# Substitutions in a nanobody designed against OhrB

The target was the bacterial organic hydroperoxide resistance protein OhrB.

Target sequence: MTPIYATSCTATHEARNGSVRSADGALDVKLAMPRELGGPGGATNPEQLFAAGYAACFTSALLLVARESTAQIGKPAVTVKSGLRSDGPGRFALFAEVHVALPDLDRDAALRLARGAHQVCPFSKAVGHSLGVTVTLTDWHGARTGETLGLEVA

Starting nanobody, numbered sequentially along the chain: EVQLLESGGGLVQPGGSLRLSCAASGRTFGFNMMAWFRQAPGKERELVSEIYAGGVANYADSVKGRFTISRDNSKNTLYLQMNSLKPEDTAVYYCNAAEFDYFYYEEYWGQGTLVTVSS

All structures and binding effects described here were computed rather than measured.

1. For the Y52H/Y102M variant, predicted affinity declined sharply against the template (the best design so far, initially the starting nanobody). The variant had no reliable pose and was dropped. Binder Y52, in CDR2, had packed against target Q72 and hydrogen-bonded to the G74 backbone. Binder Y102, in CDR3, had covered target S60, A61, L64 and P122. Histidine may have been too short for the hydrogen bond, or methionine too flexible to replace a flat ring.

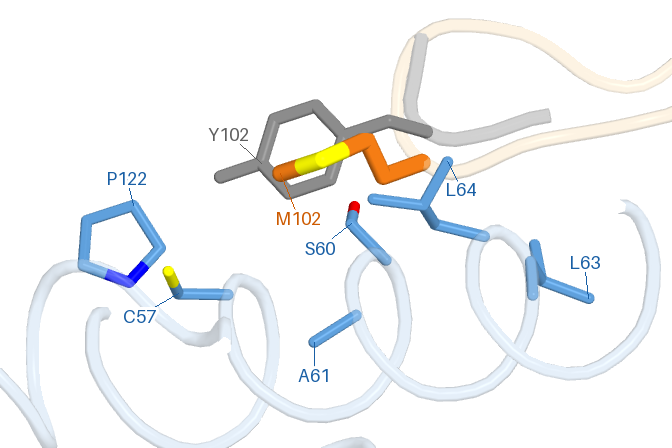
Y102M laid onto the template's pose near target S60, A61, L64 and P122, with the old side chain gray, the new one orange and target residues blue. The close-ups each come from a single predicted structure, whose polar contacts are dashed; some don't hold up in repeat predictions, and the text doesn't count them.

2. With Y52F and F103S, computed affinity fell far below the template's. No dependable pose emerged, and the template stood. Phenylalanine kept the ring at binder position 52 but lacked the hydroxyl that presumably bonded to target G74. Serine removed the CDR3 ring that had grazed target I4. Either loss could have been responsible.

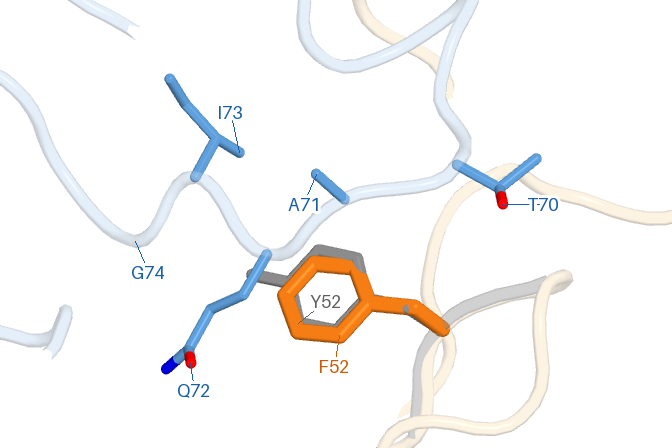
Y52F superimposed on the template's pose beside target residues T70 to G74.

3. The binder with F100W and D101T was expected to bind far less avidly than the template and was set aside. In CDR3, F100 had packed against target L63, R67 and I73, with a backbone hydrogen bond to R67, while D101 only brushed L63, L64 and R67. The variant could not be placed with confidence. The larger indole may have fitted poorly, or the β-branched threonine may have constrained the loop.

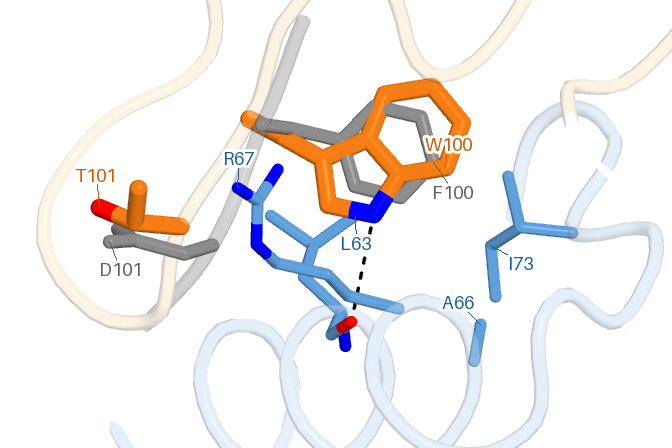
F100W and D101T with target L63, A66, R67 and I73.

4. According to the model, E50L with Y102H likely diminished binding severely, and neither was kept. Binder E50, in CDR2, had made only marginal contact with target Q72. Histidine put a smaller, more polar ring at binder position 102, plausibly a poor match for nonpolar target A61, L64 and P122. No convincing pose was available to test that inference.

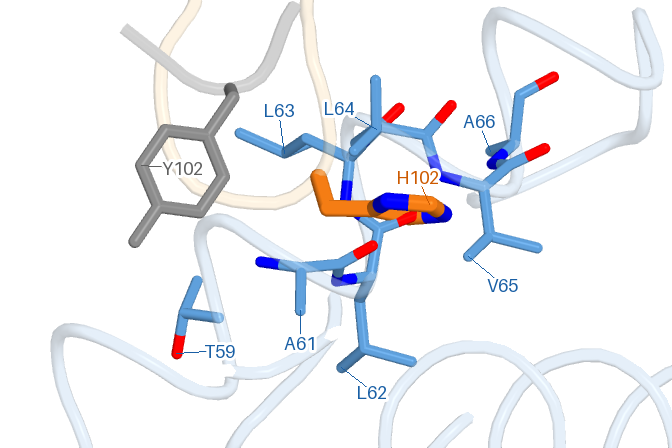
Y102H laid onto the template's pose near target A61, L63 and L64.

5. For the Y102P/Y105V variant, predicted affinity dropped steeply, no credible pose remained, and the template was retained. Binder Y102 had formed a backbone hydrogen bond to target S60, and Y105, also in CDR3, had rested on target L63. Proline has no amide hydrogen to donate and restricts the backbone, while valine has little reach. Losing both aromatic rings probably weakened the packing along this target helix.

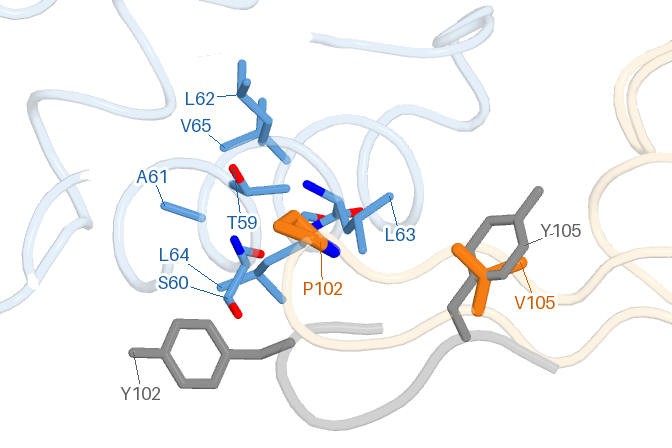
Y102P and Y105V superimposed on the template's pose beside target residues T59 to V65.

6. With E99D and E107F, both in CDR3, modelled affinity fell well short of the template's, and the pair was rejected. Binder E99 had only skimmed target R67, and E107 had no persistent target contact. One substitution shortened an acidic side chain and the other exchanged a charge for a hydrophobic ring. These sparse contacts did not explain why the pose became uncertain.

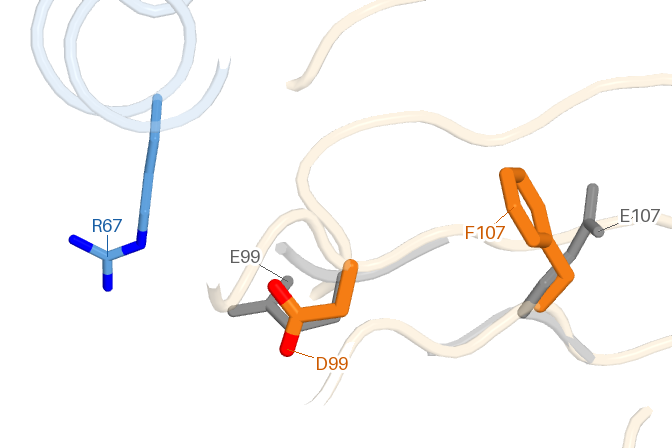
E99D and E107F laid onto the template's pose with target R67.

7. The binder with F100R and D101A was predicted to bind much less avidly than the template, which was kept. No trustworthy pose was found. Arginine replaced the binder ring that had packed against target L63, R67 and I73, and alanine removed a neighboring negative charge. A positive side chain so near target R67 may have been repelled, besides suiting the aliphatic residues poorly.

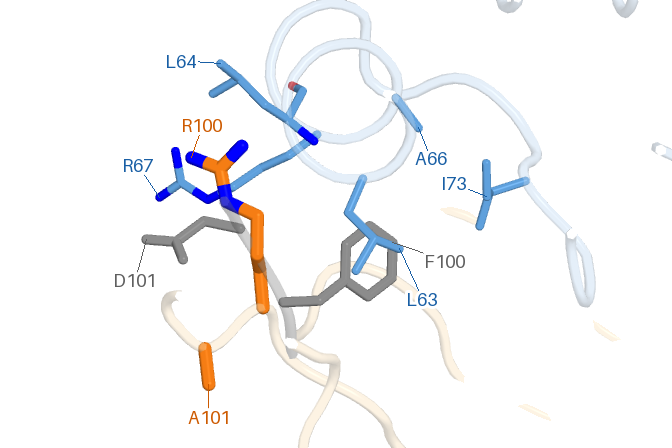
F100R and D101A superimposed on the template's pose near target L63, L64, R67 and I73.

8. The model indicated that Y105T with E107N likely weakened binding greatly. The variant lacked a settled pose and was discarded. Small, polar threonine probably could not cover target L63 as binder Y105 had. Binder E107 had no lasting contact to lose, although an indirect effect of neutralizing it remained possible.

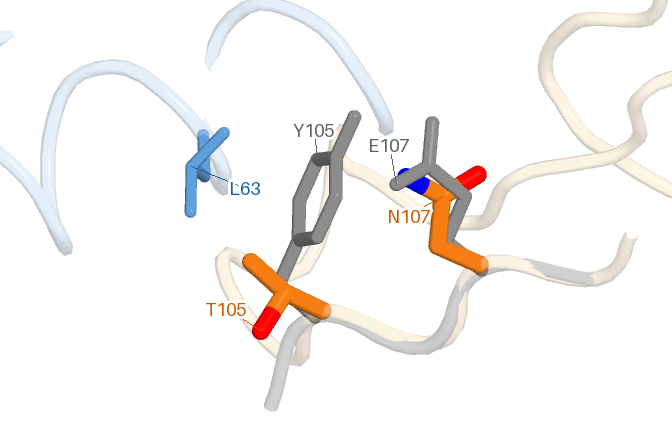
Y105T and E107N laid onto the template's pose with target L63.

9. For the G54N/D101I variant, computed affinity declined heavily, and the template was unchanged. Binder G54, in CDR2, had lightly touched target T70, and D101 had lain at the edge of target L63, L64 and R67. Such slight contacts did not account for the loss of a reliable pose. Backbone strain was one possibility, since asparagine is less flexible than glycine and isoleucine favors extended conformations.

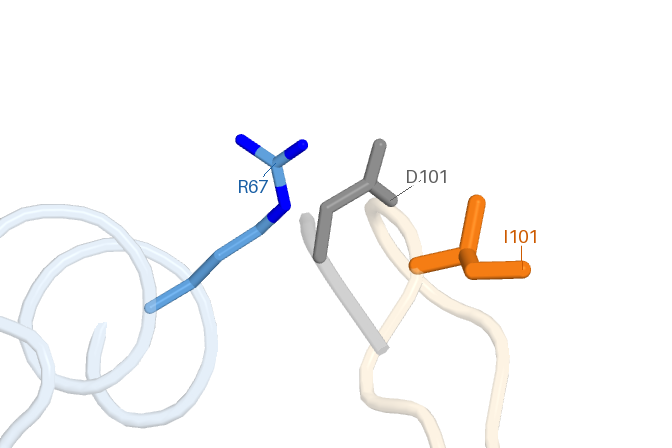
D101I superimposed on the template's pose near target R67.

10. With Y52F and Y105A, predicted affinity fell far below that of the template. The variant had no well-defined pose and was not kept. It gave up the binder hydroxyl presumed to bond with the target G74 backbone, along with the ring on target L63. Y52F had now appeared in two much weaker predictions, though never alone.

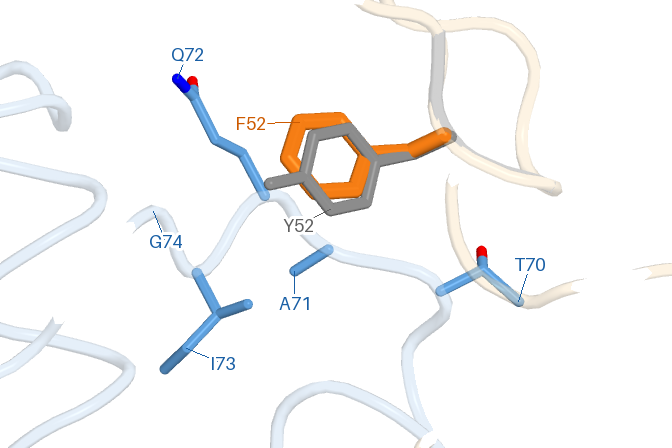
Y52F laid onto the template's pose beside target A71, Q72 and G74.

11. The binder with F29S and Y105L was expected to bind far less avidly than the template and was dropped. Its position on the target was unresolved. Leucine kept binder position 105 hydrophobic but lacked the broad face that tyrosine had offered target L63. Binder F29 had no consistent target contact, though its ring may have supported CDR1 from within.

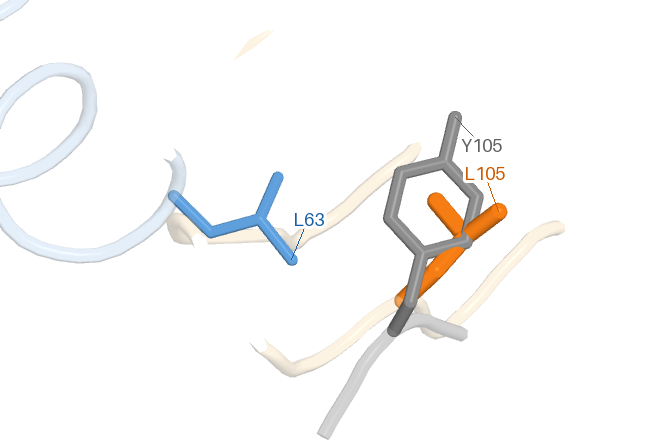
Y105L superimposed on the template's pose next to target L63.

12. According to the model, F100L with Y102I likely reduced binding drastically, and the template stood. The two binder rings had together spanned target S60, A61, L63, L64, R67, I73 and P122. Both replacements were hydrophobic, yet no dependable pose survived. This suggested that ring size or shape mattered at one or both positions.

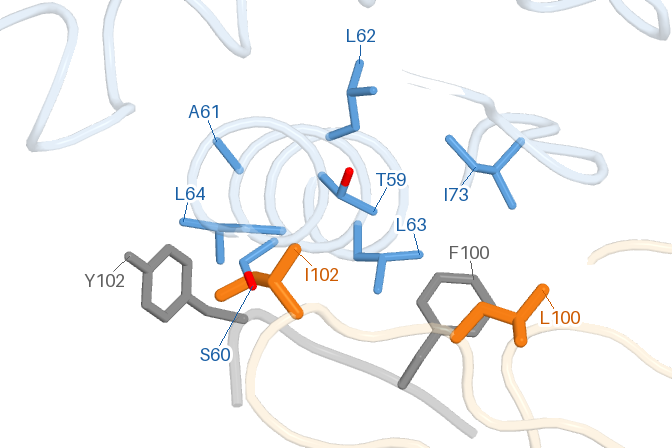
F100L and Y102I laid onto the template's pose near target S60, A61, L63, L64 and I73.

13. For the Y105A/E107F variant, modelled affinity declined sharply, with no credible pose, and neither substitution was retained. Alanine removed the binder ring that had lain against target L63. The ring added at binder position 107, which had no regular target contact, apparently did not make up for it.

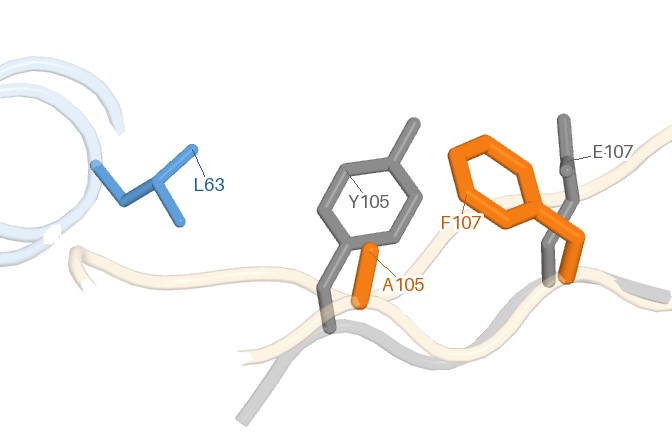
Y105A and E107F superimposed on the template's pose with target L63.

14. With N58T and F100Y, predicted affinity rose above the template's, and this variant became the new template. Binder T58, in CDR2, only grazed target Q72, as asparagine had. Binder Y100 kept the packing on target L63 and the backbone hydrogen bond to R67, but no longer packed against I73. Binder N32, in CDR1, gained packing on target R67. Keeping a six-membered ring at position 100 probably preserved the fit, although the gain could not be assigned to either substitution.

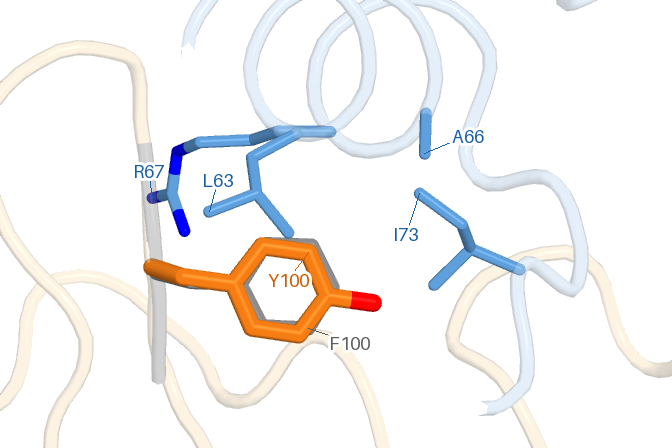
F100Y with target L63, A66, R67 and I73.

15. The binder with E99D and Y102F was expected to bind more avidly than the template and replaced it. Binder D99 formed a salt bridge with target R67, which the longer glutamate had merely skimmed. Binder F102 kept the backbone hydrogen bond to target S60 and the packing on S60, A61, L64 and P122, and added C57. A ring without a hydroxyl plausibly suited this largely nonpolar patch. The gain came despite the loss of a backbone hydrogen bond between binder F29 and target R67. E99D had also been part of variant 6, so its value probably depended on the accompanying residues.

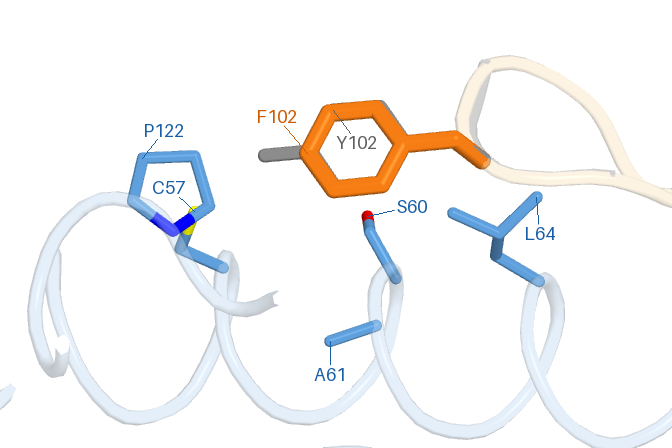
Y102F with target C57, S60, A61, L64 and P122.

16. The model indicated that Y52L with F102V likely diminished binding severely. No reliable pose remained, and variant 15 stayed the template. Binder Y52 had packed against target A71 and Q72 and bonded to the G74 backbone, a bond that a leucine side chain cannot make. Valine was probably too small to span the target patch that binder F102 had covered, from C57 to L64 and P122.

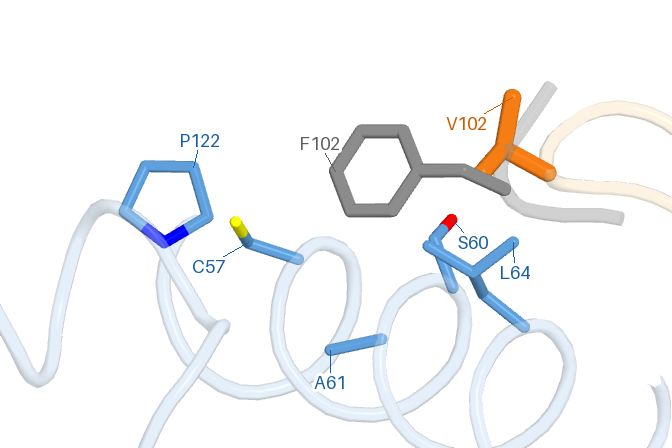
F102V with target C57, S60, A61, L64 and P122.

17. For the Y100V/F102L variant, computed affinity declined steeply, the pose became uncertain, and the template was kept. In the template, binder Y100 had packed against target L63 and R67, and F102 against the patch around A61 and L64. As in variant 12, aliphatic side chains at both positions seemed unable to reproduce the packing of the rings.

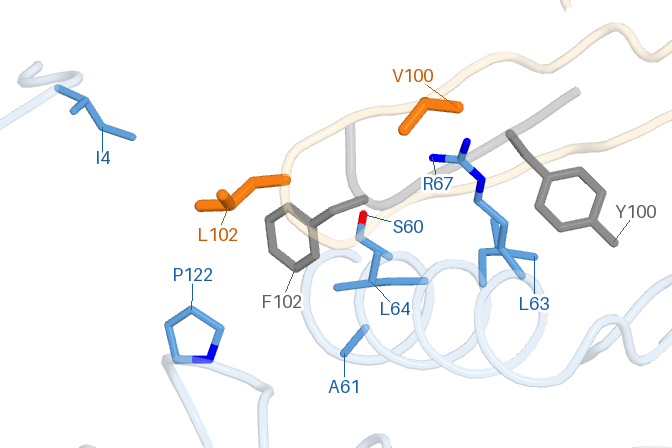
Y100V and F102L near target S60, A61, L63, L64, R67 and P122.

18. With N32P and D101G, predicted affinity rose relative to the template, and both were carried forward. Binder P32 still packed against target R67 but lost the hydrogen bond that asparagine had made to it. Binder G101 lightly touched target S60, L63 and L64 and, unlike aspartate, no longer reached R67. Elsewhere, binder V56 gained packing on target Q72, and Y104 gained a hydrogen bond to R67. Proline may have stiffened CDR1, or glycine may have allowed a CDR3 conformation unavailable to threonine, alanine or isoleucine. The two effects were not separated.

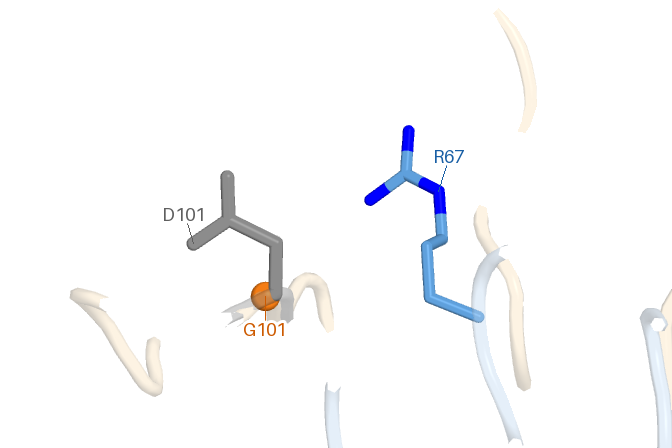
D101G with target R67.

Variant 18 was the best design overall, carrying N32P, N58T, E99D, F100Y, D101G and Y102F. It was predicted to bind far better than the starting nanobody, and its interface was modelled with moderate confidence.

Final sequence: EVQLLESGGGLVQPGGSLRLSCAASGRTFGFPMMAWFRQAPGKERELVSEIYAGGVATYADSVKGRFTISRDNSKNTLYLQMNSLKPEDTAVYYCNAADYGFFYYEEYWGQGTLVTVSS

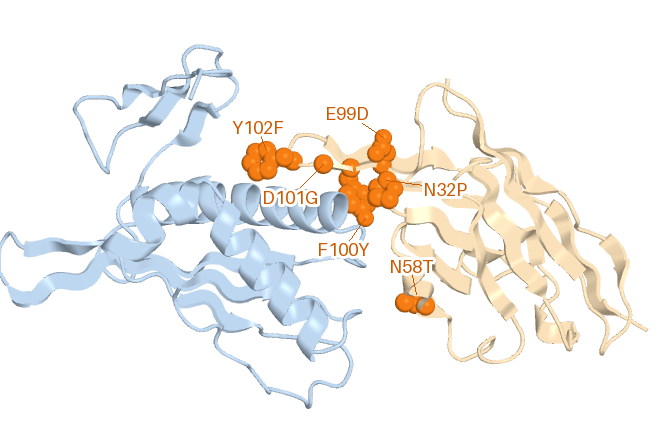
The final complex, with the target pale blue, the binder pale orange and the side chains that differ from the start shown as orange spheres.

Because substitutions always came in pairs, the preferences at single positions were inferences. On the target's helical surface, the predictions favored aromatic rings from CDR3. These were phenylalanine at binder position 102, against target S60, A61, L64 and P122, and tyrosines at 100 and 105, against target L63. Binder F103 added packing on target I4.

Target R67 was the polar center of the site. The favored arrangement gave it a salt bridge from a short acidic side chain at binder position 99, hydrogen bonds from binder Y104 and the Y100 backbone, and packing from P32 and Y100. Glycine was preferred at binder position 101, between two of the rings.

At the target loop from T70 to G74, the predictions favored binder Y52, which packed against A71 and Q72 and bonded to the G74 backbone. Small residues completed the fit, with binder A53 and G54 at target T70 and binder V56 on target Q72.

The predictions disfavored every variant that replaced binder Y52 or Y105, put an aliphatic residue, tryptophan or arginine at position 100, or placed anything other than phenylalanine or tyrosine at 102. They favored keeping those six-membered rings and adjusting the residues around them.